User: The target is a CUB domain-containing protein from Meloidogyne.

Target sequence: MEGEGKNPLYAECPGEPNILLTPDTPEMEEIRWFNASKFTCYWRIQAPADHYIGVNLTKMEGFKCEQSCYSFVEIKYGNMANSGPRFCCDLPTETLYTEVVGHEVIIITHGYKPGNYSVNLSYSITK

Starting nanobody sequence: DVQLQASGGGSVQAGGSLRLSCVASQNIPDNYQVGWYRQVPGSQRERVALIGGYDTLYAGSVEGRFTISRDNAKNSIYLQMNNLKPEDSAVYYCRALYRGQYWGQGTQVTVSS

Backbone model:
């Protein structure tokens, strides 16, 4: 399904929707930014079946610290039936790892209000 | 797979300018991130400049001196480096995030005082 650049209701979701880390490229850093009135974007991080994935959210801009995280970064790294932790006030204090080798990570960014939003992320794989 | 070929490095005196070019083997749509990193021996590769969609990001040490741009008609990414300093000496690598992470071979920049 082709969703990037063709969703007229929201700004185009930037960047690669599926990131595969391999032993040859076991680490990756990226920045994604969102400068639209409202957005919901997601992408997947995948690894070989015998590896864990680590995700480190090292910077957030534009996501406001309020009574609830109405604009947020969500990192789903466990059971897909459950929401992952959501970040809008504080960054995680440590890298978040998948609990089981072969699981993927889904990252969701949601912007409730117009603004300039960005996230800095690093991904790694390990055995 | 995307192949990236970086060029334009060389030796210059401090205060000089260089323009790096990186040619990709295929078109990379504007909403995908491309950029430049640099590395000195014994250190980790550091981010210099990124461009994706309509935004750019620069390392603080190069802001105001370096400009990243892209020309998708030529499958090219550029880094204009002005007012070069000896601490800018490094191997510069272009990187694309499009169906994977791909790196160029690197081009050496040497700035003498």
């Amino acid at each position: 399904m082709e969703g990037e650049g063709k969703n007229p209701l929201y700004a185009e979701c930037p960047g690669e929707p599926n990131i595969l880390l391999t032993p040859d490229t076991p680490e990756m850093e990226e920045i994604r930014w969102f400068n639209a009135s409202k957005f919901t974007c997601y992408w997947r991080i995948q690894a070989p079946a015998d590896h864990y994935i680590g995700v480190n959210l090292t910077k957030m801009e534009g996501f406001k610290c309020e009574q609830s995280c109405y604009s947020f970064v969500e990192i789903k790294y466990g059971n897909m039936a459950n929401s992952g932790p959501r970040f809008c006030c504080d960054l995680p204090t440590e890298t978040l790892y998948t609990e089981v080798v072969g699981h993927e990570v889904i990252i969701i960014t949601h912007g409730y209000k117009p603004g300039n939003y960005s996230v800095n992320l690093s991904y790694s794989i390990t055995k | 797979d995307v192949q990236l070929q970086a060029s334009g490095g060389g030796s210059v005196q401090a205060g000089g300018s260089l323009r790096l070019s990186c040619v990709a083997s295929q078109n990379i749509p504007d909403n995908y991130q491309v950029g430049w990193y640099r590395q000195v021996p014994g250190s980790q590769r550091e981010r210099v400049a990124l461009i994706g969609g309509y935004d750019t990001l620069y390392a603080g040490s190069v802001e105001g001196r370096f400009t990243i741009s892209r020309d998708n008609a030529k499958n090219s990414i550029y880094l204009q480096m002005n007012n070069l300093k000896p601490e800018d000496s490094a191997v510069y690598y272009c990187r694309a995030l499009y169906r994977g992470q791909y790196w160029g071979q690197g081009t050496q920049v040497t700035v003498s005082s």

Reply: All structures and binding effects here are computed, not measured.

User: Numbering each chain sequentially, the first step mutates the nanobody with L57D and Y98L. Does that compromise binding?

Reply: No, it's a large predicted improvement, and this becomes the current lead. In CDR2, Asp57 rests against target Ile31 as leucine did, while in CDR3, Leu98 only grazes target Glu16, as tyrosine did. Elsewhere, binder Tyr32 and Tyr37 gain hydrogen bonds to target Glu16 and Glu29 respectively, and binder Arg99 loses its backbone bond to Glu16. Neither mutation can be credited alone.

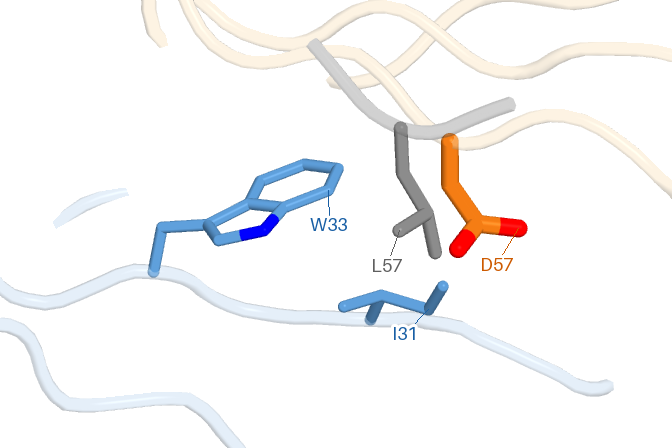
L57D beside target Ile31 and Trp33, with the old side chain gray, the new one orange and target residues blue. The close-ups each come from a single predicted structure, whose polar contacts are dashed; the discussion ignores those that don't recur across predictions.

User: Good or bad for binding: L98V?

Reply: Bad, by prediction. Valine skims target Glu16 just as leucine does, and binder Arg99 regains its backbone bond there. The contacts don't explain the loss, though a beta-branched residue may suit the loop less well.

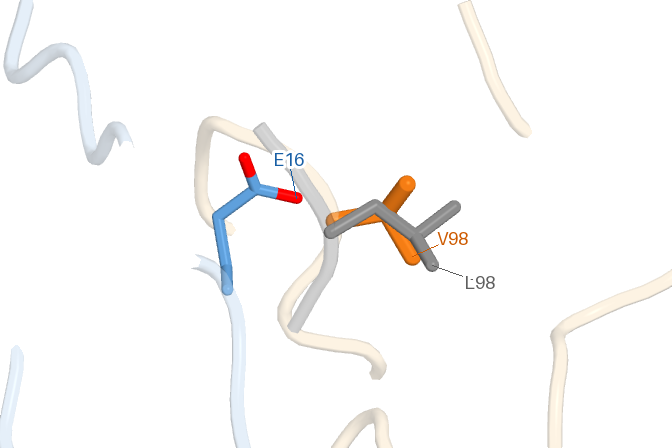
L98V near target Glu16.

User: What's the binding outcome of L98Y with Q101V?

Reply: A predicted reduction. Binder Val101 keeps contact with target Met28 and adds Thr25, but cannot make glutamine's hydrogen bond to the target's Glu27 backbone. Tyr98 stays peripheral, while binder Tyr32 and Arg99 lose bonds to target Glu16 and Leu20 respectively. Those polar losses may outweigh the added packing.

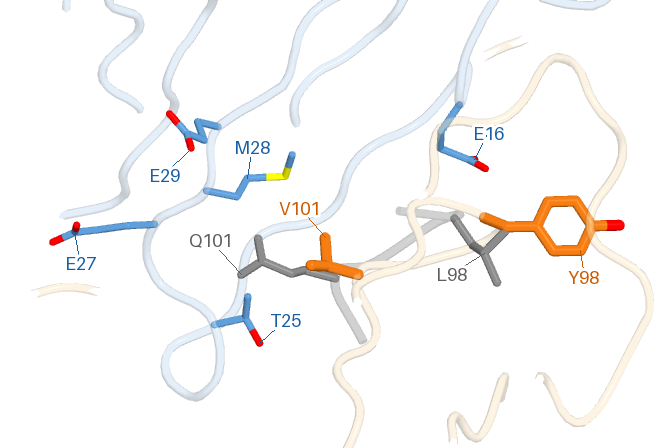
Q101V and L98Y with target Glu16, Thr25, Glu27 and Met28.

User: Do R95W and L97Y compromise binding relative to the current lead?

Reply: Yes, severely in the prediction, which finds no reliable placement for the nanobody. In the lead's CDR3, Arg95 hydrogen-bonds to the target's Glu29 backbone, and Leu97 nestles against target Met28 and Glu30. Two aromatic rings may be too bulky for that strand.

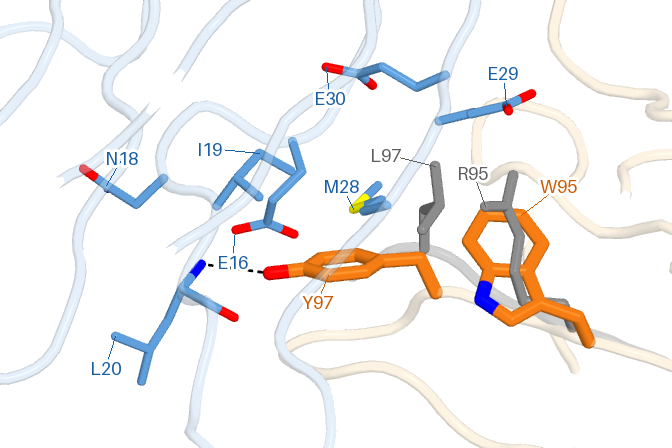
R95W and L97Y with target Met28, Glu29 and Glu30.

User: Good or bad for binding: P29Y plus G52L?

Reply: Very bad, as modelled, and the bound arrangement becomes uncertain. In the lead, CDR1's Pro29 makes no lasting contact, while CDR2's Gly52 brushes target Trp33. Leucine might crowd that ring, or replacing proline and glycine might reshape the loops.

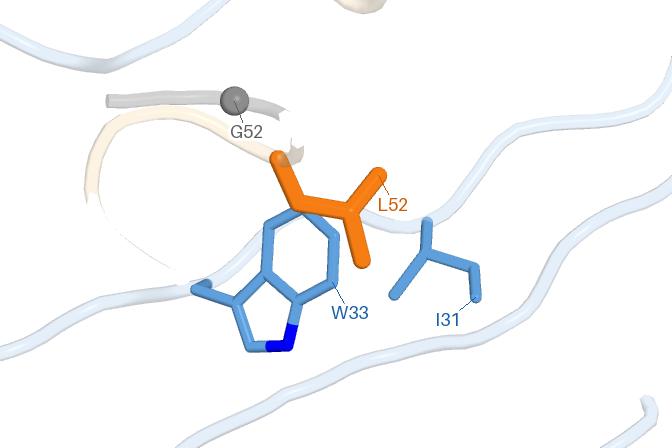
G52L overlaid on the earlier pose, near target Ile31 and Trp33.

User: What's the binding outcome of P29H with L98Q?

Reply: A large predicted reduction. Binder His29, like proline, has no stable partner, and Gln98 still only grazes target Glu16. Binder Leu97 loses its contact with target Glu30, so the harm may be indirect, through loop shape.

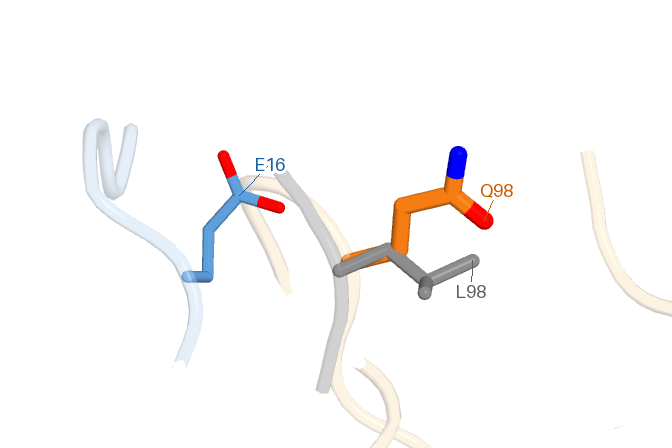
L98Q near target Glu16.

User: Do Y32W and D55M compromise binding?

Reply: Yes, predicted binding falls sharply, with no dependable complex. The lead's Tyr32 lies against target Gly15 and Glu16 and hydrogen-bonds to the latter, while its Asp55 sits against target Trp33. The larger tryptophan may not fit tyrosine's place, though methionine could share the blame.

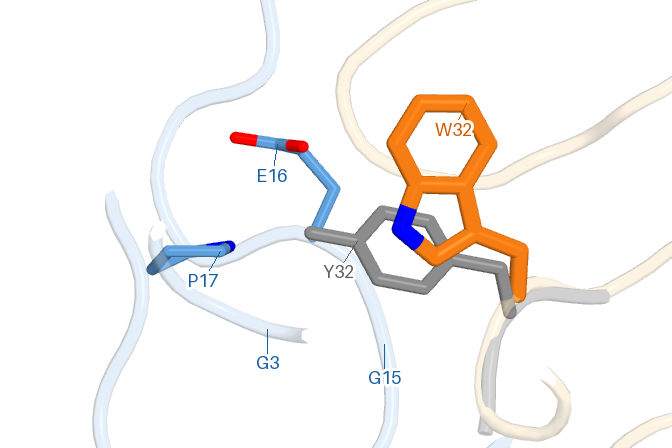
Y32W overlaid on the earlier pose, by target Gly15, Glu16 and Pro17.

User: Good or bad for binding: Y32Q and R95K?

Reply: Very bad in the model, which cannot settle on a binding mode. Glutamine removes the ring covering target Gly15 and Glu16. Lysine keeps arginine's charge but is shorter and may miss the target's Glu29 backbone. Either could be responsible.

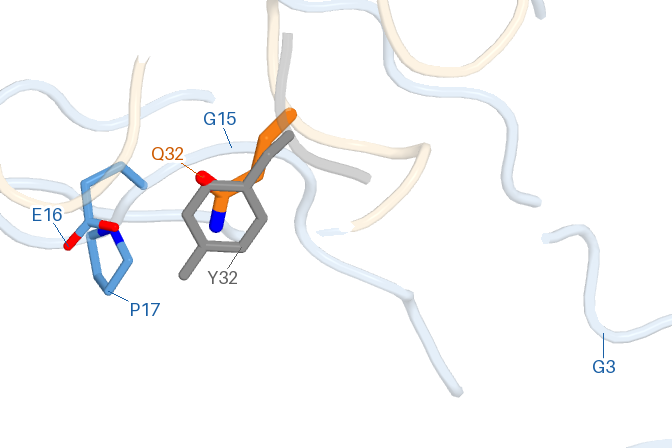
Y32Q by target Gly15, Glu16 and Pro17.

User: What's the binding outcome of D55F with Q101I?

Reply: A steep computed reduction, leaving no trustworthy structure. Both swap polar side chains for hydrophobic ones. Isoleucine cannot reproduce binder Gln101's bond to the target's Glu27 backbone, and phenylalanine may be too large where binder Asp55 meets target Trp33.

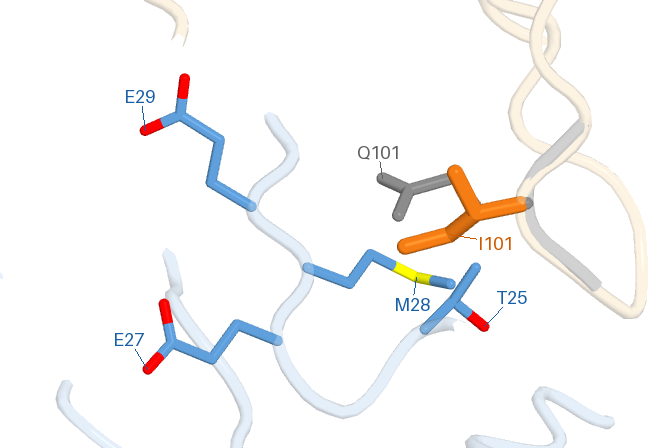
Q101I overlaid on the earlier pose, near target Thr25, Glu27 and Met28.

User: Does D57G compromise binding?

Reply: Yes, it's predicted to. Binder Asp57 leans on target Ile31, whereas glycine loses that contact and merely brushes target Trp33. Having a side chain here appears useful, for packing or for steadying CDR2.

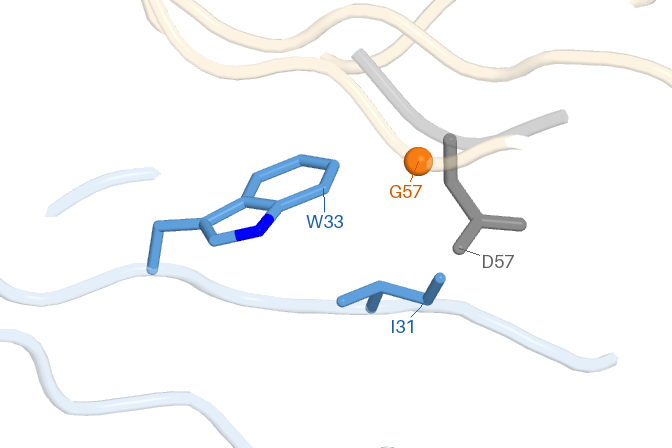
D57G beside target Ile31 and Trp33.

User: Good or bad for binding: P29G with L98N?

Reply: Very bad by prediction, with the nanobody's placement unresolved. In the lead, Pro29 has no regular partner and Leu98 only skims target Glu16, so contacts explain little. Glycine may loosen CDR1, and asparagine may alter CDR3's shape.

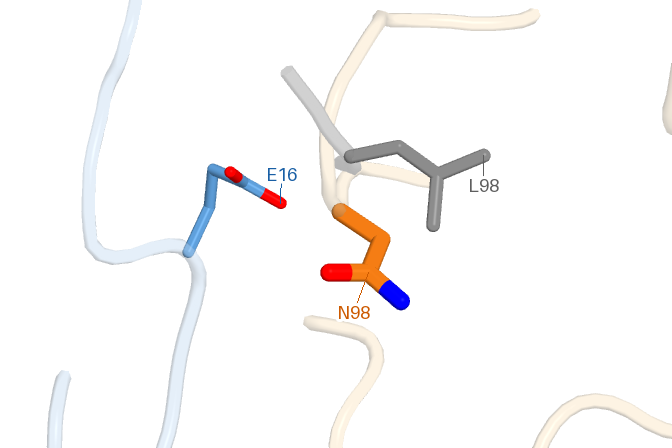
L98N near target Glu16.

User: What's the binding outcome of L97A plus R99F?

Reply: A large expected reduction, without a credible docked structure. Alanine removes most of the side chain that meets target Met28 and Glu30. Binder Arg99 bonds to target Leu20 backbone to backbone, which phenylalanine could in principle preserve, but its ring might displace the loop.

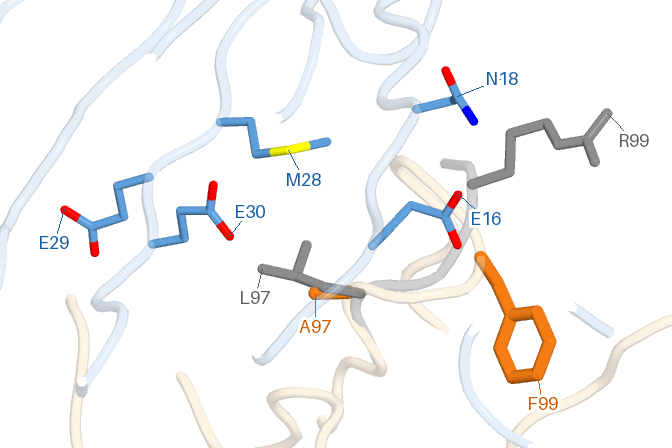
L97A and R99F overlaid on the earlier pose, with target Asn18, Met28 and Glu30.

User: Do I51T and T56A compromise binding?

Reply: No, it's a predicted improvement, and both join the current lead. Binder Thr51 lightly touches target Trp33, where isoleucine had no consistent contact, and Ala56 grazes that ring as threonine did. Such small differences don't explain the gain, although smaller side chains may help CDR2 settle.

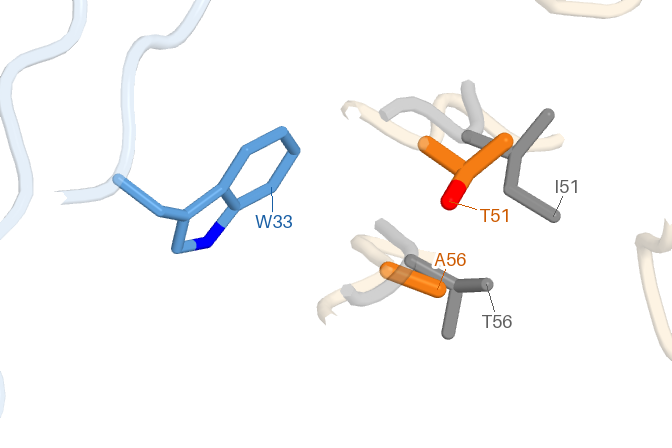
I51T and T56A beside target Trp33.

User: Good or bad for binding: Y32F with T51I?

Reply: Very bad, as computed. Binder Phe32 still covers target Gly15 and Glu16 but, lacking the hydroxyl, loses the hydrogen bond to Glu16. Ile51 gives up the light touch on target Trp33. The hydroxyl probably matters, but this step doesn't separate it from the reversion.

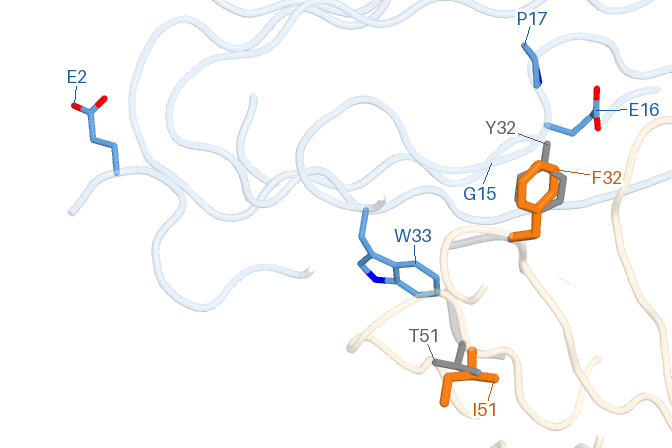
Y32F and T51I with target Gly15, Glu16 and Trp33.

User: What's the binding outcome of G100R?

Reply: A predicted improvement, making this the current lead. Binder Gly100 skims target Leu20 and Met28, whereas arginine skims Leu20 and Thr22. Next door, binder Arg99 gains a hydrogen bond to the target's Asn18 backbone. Replacing glycine may steady CDR3, and positive charge may suit this glutamate-rich surface.

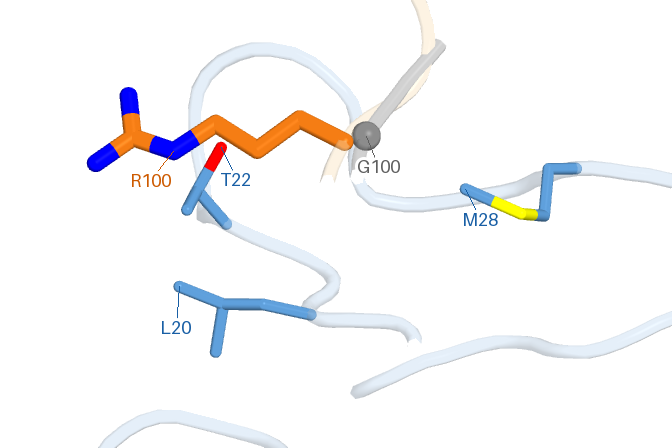
G100R near target Leu20, Thr22 and Met28.

User: Do N31D and L98K compromise binding?

Reply: Yes, modelled binding weakens. Binder Asp31 keeps its contacts with target Pro14 and Gly15 but loses the bond to the Cys13 backbone, plausibly because aspartate lacks asparagine's hydrogen-bond donor. Lys98 grazes target Glu16 and Asn18 instead of Glu16 and Ile19, forming no salt bridge. Either mutation could contribute.

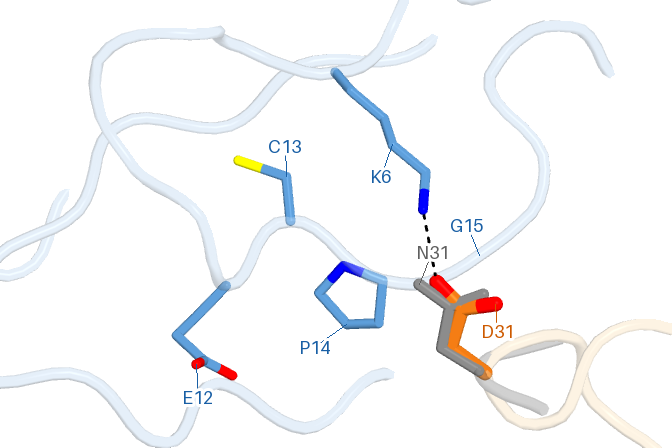
N31D by target Cys13, Pro14 and Gly15.

User: Which design is best overall?

Reply: The lead carrying I51T, T56A, L57D, Y98L and G100R, which has a confidently modelled interface and is predicted to bind far better than the start.

Final sequence: DVQLQASGGGSVQAGGSLRLSCVASQNIPDNYQVGWYRQVPGSQRERVALTGGYDADYAGSVEGRFTISRDNAKNSIYLQMNNLKPEDSAVYYCRALLRRQYWGQGTQVTVSS

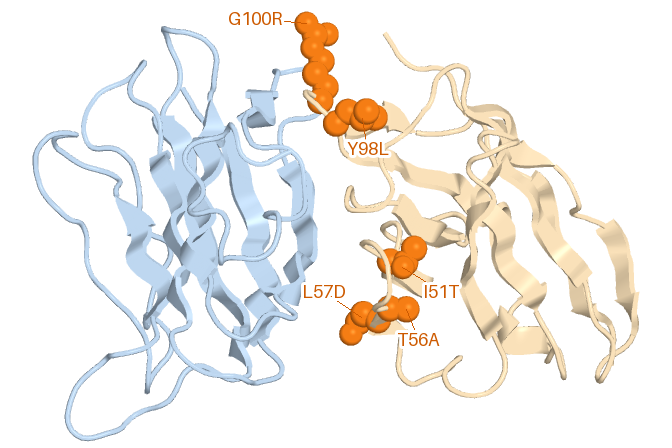
The final complex, with the target pale blue, the binder pale orange and side chains that differ from the start as orange spheres.

User: What does this target want from a binder?

Reply: The predictions favor hydrogen bonds to its exposed backbone and glutamates, backed by moderately sized hydrophobic side chains. In CDR1, that means an amide at 31 for the target's Cys13 backbone and tyrosine at 32 for its Glu16.

Along the target strand from Glu27 to Ile31, binder Gln101, Arg95 and Gln33 bond to the backbone, while Leu97 and Leu50 supply packing. The nanobody's framework holds target Glu29 through a hydrogen bond from Tyr37 and a salt bridge from Arg47. Binder positions 33, 37, 47 and 50 are never varied, so their importance is inferred from contacts alone.

Around target Ile31 and Trp33, the favored CDR2 has aspartates at 55 and 57, with Thr51 and Ala56 alongside. In CDR3, Arg99 engages target Asn18, Leu20 and Gln46, and its neighbours Leu98 and Arg100 are preferred despite little direct contact.

The predictions argue against valine at binder position 98 and glycine at 57. On the weaker evidence of paired mutations, they also discourage replacing the binder's Pro29 or Tyr32, putting aromatics at 95, 97 or 99, and making 55 or 101 hydrophobic.